User: The target is a carrier domain-containing protein from Streptomycetaceae: MYDILTSILTSRFRVKPELIRPDAPVRALGLDSLFMVELSLVLRKDPGVHVEVGDLLGADTLAELARAIERKHHASA

The starting design is an antibody Fv: VH: QVQLQQSGPELVKPGASVKISCKASGYTFTNYGISWVKQRPGEGPEWIGRIIPVLDEISSTGKFKDKATLTADKSSNTAYIHLSSLTSEDSAVYFCARIGDGFAEDYWGQGTTLTVSS VL: DIQMTQSPASLSASVGEAVTITCRLSENILDLLAWYQQKQGKSPQLLVYRADFLAEGVPSRFSGSGSGTQFSLKINSLQPEDFGTYYCQHAGGGSYTFGGGTKLEIK

Structure prediction before any mutation:
Amino acid sequence: MYDILTSILTSRFRVKPELIRPDAPVRALGLDSLFMVELSLVLRKDPGVHVEVGDLLGADTLAELARAIERKHHASA
Amino acid sequence: QVQLQQSGPELVKPGASVKISCKASGYTFTNYGISWVKQRPGEGPEWIGRIIPVLDEISSTGKFKDKATLTADKSSNTAYIHLSSLTSEDSAVYFCARIGDGFAEDYWGQGTTLTVSS
Amino acid sequence: DIQMTQSPASLSASVGEAVTITCRLSENILDLLAWYQQKQGKSPQLLVYRADFLAEGVPSRFSGSGSGTQFSLKINSLQPEDFGTYYCQHAGGGSYTFGGGTKLEIK
Repeated sequence: MYDILTSILTSRFRVKPELIRPDAPVRALGLDSLFMVELSLVLRKDPGVHVEVGDLLGADTLAELARAIERKHHASA
Repeated sequence: QVQLQQSGPELVKPGASVKISCKASGYTFTNYGISWVKQRPGEGPEWIGRIIPVLDEISSTGKFKDKATLTADKSSNTAYIHLSSLTSEDSAVYFCARIGDGFAEDYWGQGTTLTVSS
Repeated sequence: DIQMTQSPASLSASVGEAVTITCRLSENILDLLAWYQQKQGKSPQLLVYRADFLAEGVPSRFSGSGSGTQFSLKINSLQPEDFGTYYCQHAGGGSYTFGGGTKLEIK
């Protein structure tokens, strides 16, 4: 899931690749609750993961965000 | 197609309040944010704030925190701005806009003219 | 608060010329910058988002560039319909701030 998130960040949100690491704070990248809404829309389309925005808002780092998505991916698969 | 239809012009007295509506159509309302923007004659746009309807989350500038209250009705696909304690400084065109790709305001309402006149 | 400086404040140019409008910010905003065109009496219209992506239907003579603290909008081969006012905007991270604008007059 982390690799999918990294691809979305670089291709859709144009985050510089050198700023992307597991411990990177989401807010330090300029990513807020509206980003979480937009991310949930992207994930529903591809790879087809249904996440609630509330499940994403608790993540402070990119690794935590990827784990939150992965938990929902396994539960909905 | 994506459309934001705002309520009509308002002429009000100082000290009154007004509620401006923004009805969305042509997209899923809960998938996007709605911004509100103020523009006085001869001036540039000034961002007031946004609402994220699915979260009922509001973010606004400090200047507008006590002036403007943002709400949304998900059942009617309508966002609202409530402006209170009106003065002549509040006379402006008010726009709503959808916050879409890149967090940019990709679709705009037609604007609502508010005139505060003694 | 993020300070935004848009320059020039006004600009006159002839049809067929190229112009460049600059937006400078006091903080690194990555690529979260948009450009808008506003004609008198109308709503703003999105031209560019994320610094260099053209919005749908925007002619290819418009291009955005930059990242971090300095951004530019370039208009190649100006057309009569390009007159109006142009605004940059920091758009994202919960912060939405418009630049002061550039009025473009076509000679």

How does it sit?

Model: Heavy Ile52, Ile99 and Phe103 gather around the target's Leu34, heavy Arg50 forms a salt bridge with its Asp32, and light Arg50 lies against its Arg14. Every structure and binding outcome here is computed, not measured.

Numbering is sequential along each chain. Binder residues are marked heavy or light, and the rest are the target's. Each trial is compared with the template, the best design so far.

User: What does heavy F103V do?

Model: Heavy Phe103 packs against Phe13, Leu34 and Phe35. With valine, computed binding goes up, and the substitution is carried forward. Valine only grazes Gly30, but light Arg50 gains hydrogen bonds to the Phe13 and Leu29 backbones. Less bulk may let neighboring loops settle.

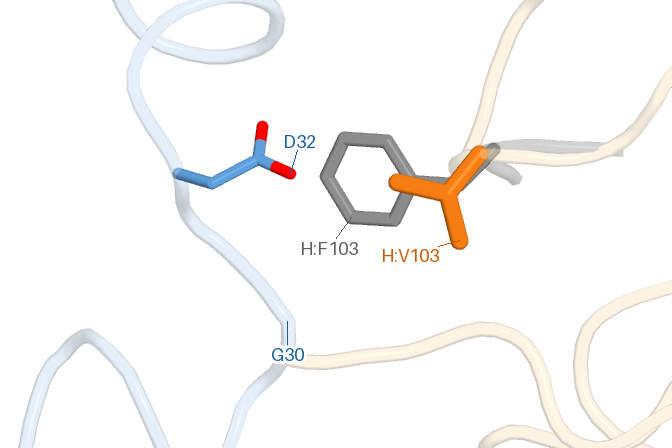
Heavy F103V near Gly30 and Asp32, with the old side chain gray, the new one orange and target residues blue. Here and below, any dashes link polar atoms that lie close in one sampled model; some don't hold up in repeat predictions, and the text doesn't count them.

User: And light L30R with light D52Y?

Model: Light Leu30 touches Leu19 and Ala28, while light Asp52 pairs with Lys16. Predicted affinity decreases, so the template stays. The arginine hydrogen-bonds to the Leu29 backbone and the tyrosine to Arg14, but the pose shifts and heavy Arg50 loses Asp32. Neither substitution can be blamed alone.

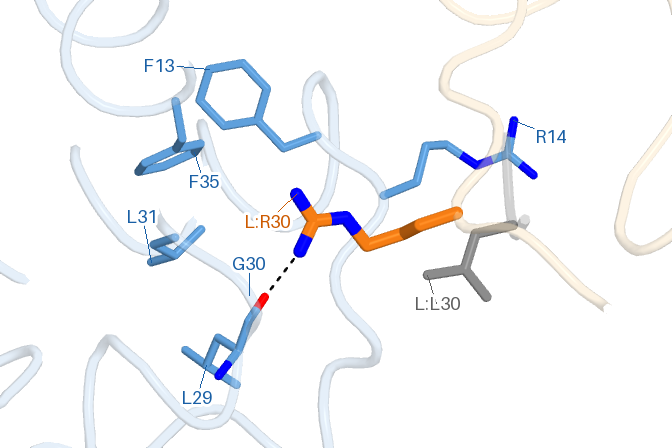
Light L30R with Phe13, Arg14, Leu29 and Phe35 among the surrounding residues.

User: What about heavy G33A and light L32N?

Model: Heavy Gly33 brushes Leu34, and light Leu32 rests on Leu29 and Gly30. The pair is predicted to be helpful and joins the template. Alanine still only brushes Leu34, while asparagine meets Phe35. In a shifted pose, heavy Tyr32 reaches Leu41 and heavy Leu55 reaches Leu57, though heavy Arg50 leaves Asp32. The new packing may explain the gain, which belongs to the pair.

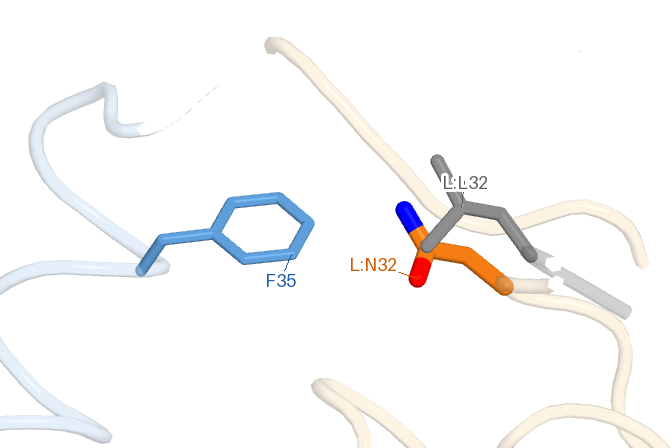
Light L32N beside Phe35.

User: How does light Y96H fare?

Model: Light Tyr96 lies against Leu34. Histidine is predicted to be harmless but brings no gain, so tyrosine stays. The smaller ring hardly reaches Leu34, suggesting that this contact is dispensable.

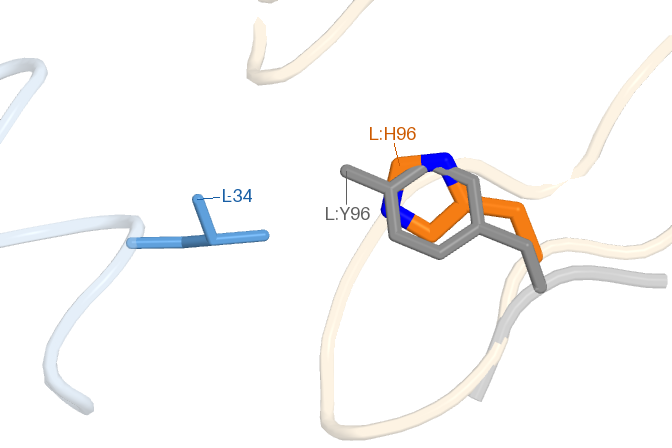
Light Y96H beside Leu34.

User: Heavy L55Q together with light R50E?

Model: Heavy Leu55 covers Val53 and Leu57. Light Arg50 hydrogen-bonds to the Arg12 backbone, packs on Phe13 and Arg14, and pairs with Glu38. Computed binding goes down sharply, and both are dropped. No reliable pose emerges. Glutamate could repel Glu38, and glutamine may suit the nonpolar patch poorly, but their effects aren't separated.

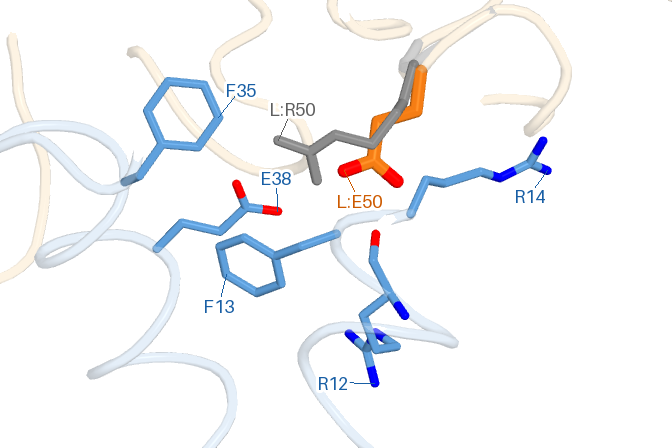
Light R50E laid onto the earlier pose, near Arg12, Phe13, Arg14, Phe35 and Glu38.

User: What happens with heavy R50I?

Model: Heavy Arg50 now leans on Leu34. Predicted affinity decreases greatly, so arginine stays. The variant has no dependable pose. A hydrophobic replacement evidently isn't enough, perhaps because arginine's reach or charge matters.

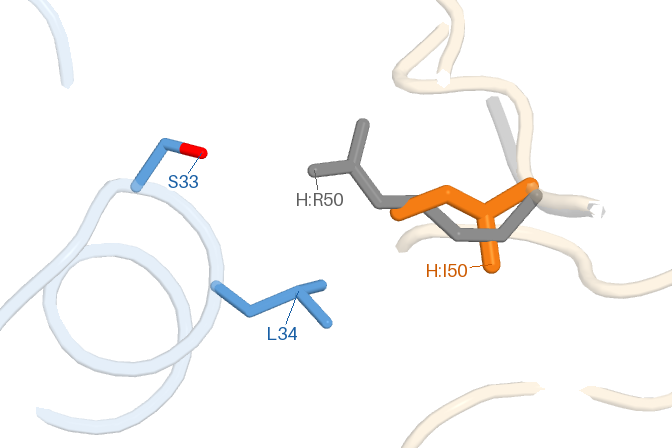
Heavy R50I laid onto the earlier pose, near Ser33 and Leu34.

User: And heavy A33Y with light A51V?

Model: Heavy Ala33 skims Leu34, and light Ala51 has no consistent contact. The combination is predicted to be very harmful and is discarded. Tyrosine hydrogen-bonds to Ser33 and packs on Leu34 and Val37, while valine meets Arg14. However, heavy Ile52 loses Ser33 and Leu34, possibly crowded out by the ring.

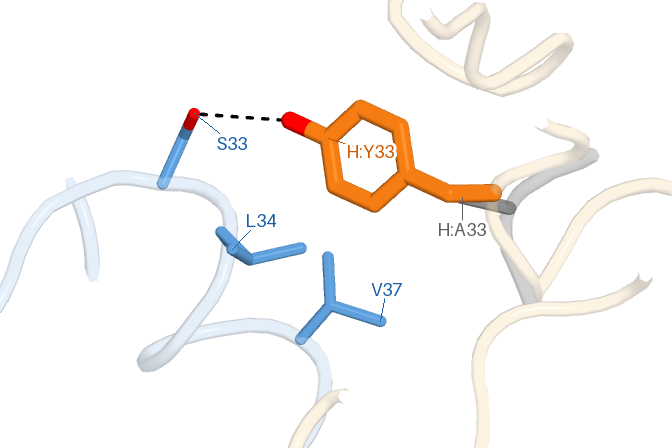
Heavy A33Y with Ser33, Leu34 and Val37.

User: What does heavy V103F do on this template?

Model: Heavy Val103 now nestles against Leu34 and Phe35. Restoring phenylalanine makes computed binding go down, so valine remains. The ring touches Phe13, Leu34 and Glu38, but the pose moves: heavy Ile99 loses Leu34, light Arg50 loses its Glu38 salt bridge, and light Asp52 loses its bridge to Arg14. The ring seems too bulky.

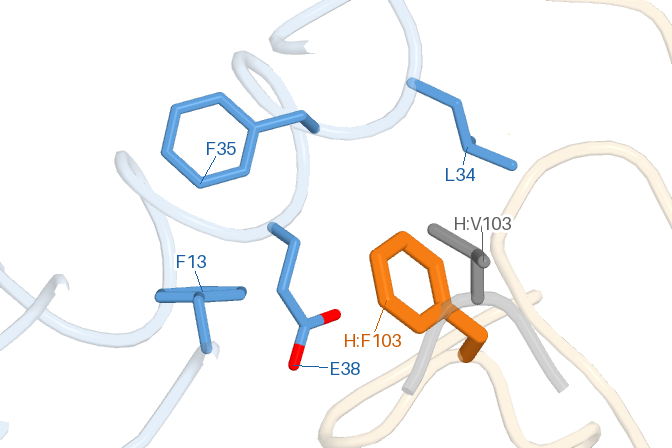
Heavy V103F among Phe13, Leu34, Phe35 and Glu38.

User: How about heavy R50Q and heavy V54F?

Model: Heavy Arg50 rests on Leu34, while heavy Val54 scarcely reaches Val53. There is a large decrease in predicted affinity, and neither is kept. Glutamine retains Leu34 and phenylalanine packs on Glu52 and Val53, so contacts don't explain it. Losing arginine is a plausible cause, given heavy R50I, but phenylalanine may contribute.

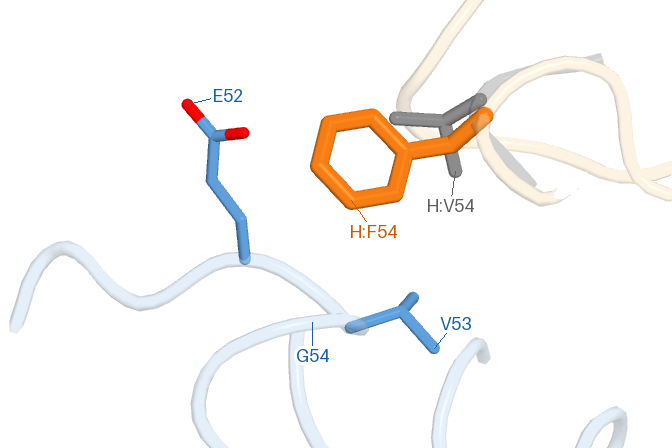
Heavy V54F near Glu52, Val53 and Gly54.

User: And light D52Y by itself?

Model: Light Asp52 forms a salt bridge with Arg14. Computed binding is essentially unchanged, as is the template. Tyrosine packs against Arg14, perhaps making up for the lost charge pair. This casts suspicion on light L30R in the earlier pairing, although that template was different.

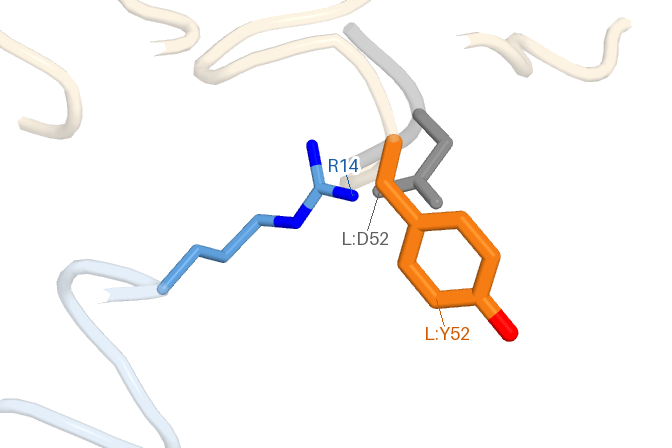
Light D52Y beside Arg14.

User: What about heavy V103M?

Model: Heavy Val103 contacts Leu34 and Phe35. Methionine is predicted to be harmful and is not adopted. It touches the same residues, so contacts offer no explanation. Taken with phenylalanine, it suggests a preference for a compact side chain.

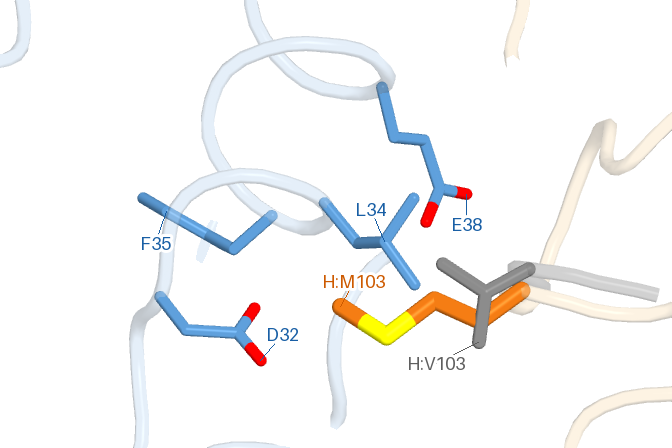
Heavy V103M among Asp32, Leu34, Phe35 and Glu38.

User: How does heavy N31D do?

Model: Heavy Asn31 packs on Leu41 and hydrogen-bonds to Arg44. Predicted affinity increases, and aspartate enters the template. It keeps Leu41 and forms a salt bridge with Arg44, likely benefiting from added charge in nearly the same shape. The light Gly66 backbone also gains a hydrogen bond to Arg14.

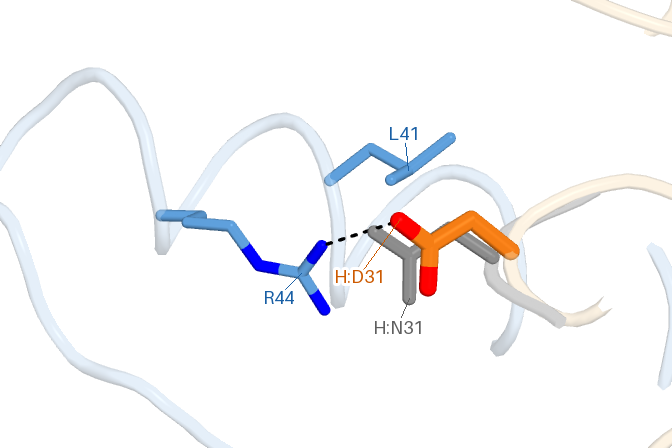
Heavy N31D with Leu41 and Arg44.

User: Heavy D101E with light I29V?

Model: Heavy Asp101 sits near the like-charged Glu38, and light Ile29 has no stable contact. Computed binding goes down, so both are left out. Glutamate bridges to Arg12 and Lys45, while valine stays uninvolved. Heavy Asp31 loses Leu41, and light Arg50 and light Gly66 lose Arg14, which may outweigh the new bridges.

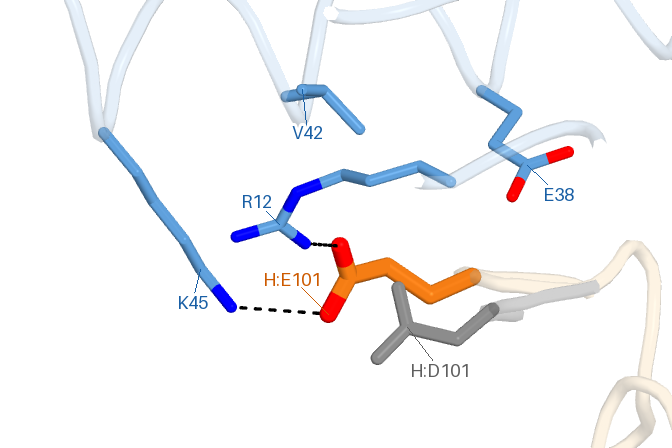
Heavy D101E among Arg12, Glu38, Val42 and Lys45.

User: And heavy V54I with heavy G100H?

Model: Heavy Val54 grazes Val53, and heavy Gly100 grazes Glu38. Together the substitutions are predicted to be strongly harmful, and the template stands. Isoleucine just reaches Val37, and histidine hardly meets Glu38. Heavy Arg50 regains Asp32, but heavy Ile52 loses Val37 and heavy Leu55 loses Leu57. Replacing a flexible glycine might distort the loop, though neither substitution is isolated.

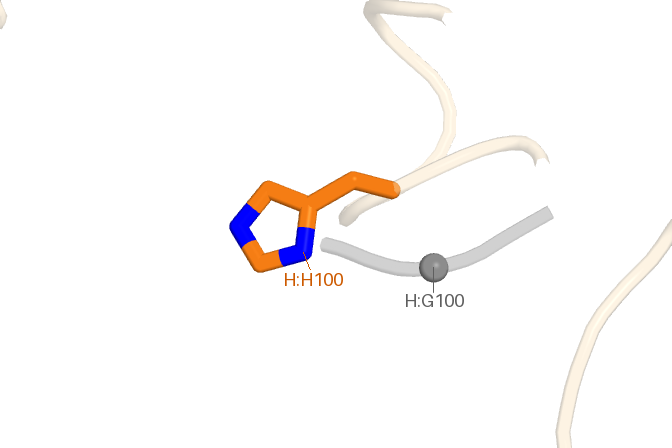
Heavy G100H, with no target residue close enough to draw.

User: What of light D31A and light A91V?

Model: Light Asp31 packs and forms a salt bridge with Arg14, while light Ala91 makes no lasting contact. Predicted affinity holds about steady, and neither is taken up. Neither new residue engages the target, and light Gly66 loses its hydrogen bond. Arg14's other partners may suffice.

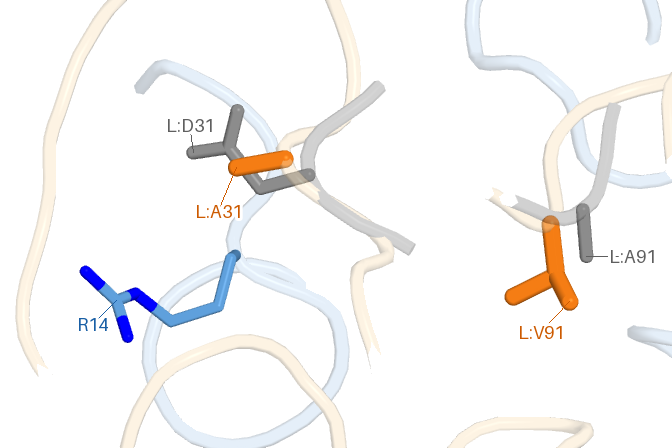
Light D31A and light A91V, shown with Arg14.

User: What does heavy D101E do alone?

Model: Heavy Asp101 lies close to Glu38. With glutamate, predicted affinity decreases, so aspartate stays. The bridges to Arg12 and Lys45 form again, and heavy Asp31 again loses Leu41. This substitution is therefore enough for a predicted loss, perhaps because the longer side chain pulls the heavy chain out of position.

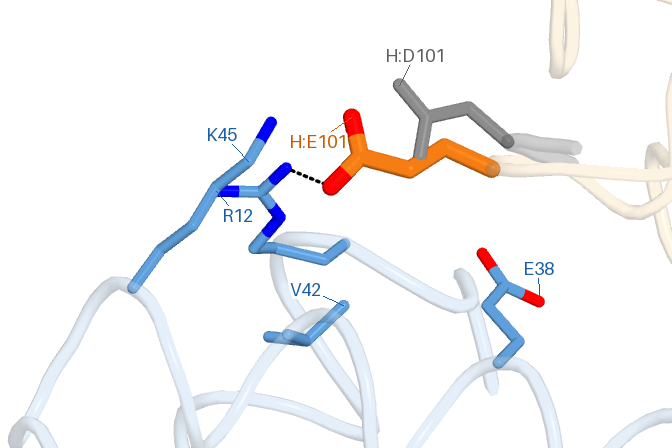
Heavy D101E alone, near Arg12, Glu38, Val42 and Lys45.

User: Which design comes out best?

Model: The one carrying heavy N31D, G33A and F103V with light L32N. Its computed binding is far above that of the starting design, and its interface is predicted with confidence.

Its sequence is: VH: QVQLQQSGPELVKPGASVKISCKASGYTFTDYAISWVKQRPGEGPEWIGRIIPVLDEISSTGKFKDKATLTADKSSNTAYIHLSSLTSEDSAVYFCARIGDGVAEDYWGQGTTLTVSS VL: DIQMTQSPASLSASVGEAVTITCRLSENILDNLAWYQQKQGKSPQLLVYRADFLAEGVPSRFSGSGSGTQFSLKINSLQPEDFGTYYCQHAGGGSYTFGGGTKLEIK

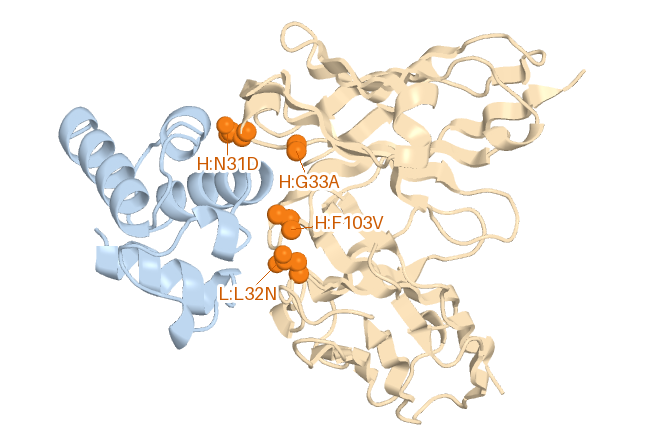
The final complex, with the target pale blue, the binder pale orange and side chains that differ from the start as orange spheres.

User: What does this target want from a binder?

Model: The predictions favor close, uncrowded packing around Leu34, Phe35 and Val37, supplied by heavy Ile52, Ile99 and a compact Val103, with heavy Leu55 covering Val53 and Leu57. Arginine is preferred at heavy 50. Small heavy Ala33 and polar light Asn32 are supported as a pair.

Around that core, they favor aspartate at heavy 31 facing Arg44. Light Arg50 against Glu38 also looks worth keeping, though it is only replaced alongside another substitution. Light 31, 52 and 96 appear more tolerant.

The predictions argue against phenylalanine or methionine at heavy 103, isoleucine at heavy 50 and glutamate at heavy 101. Paired trials also warn against bulk at heavy 33, 54 and 100. Above all, they disfavor new contacts, even salt bridges, that come at the expense of existing packing.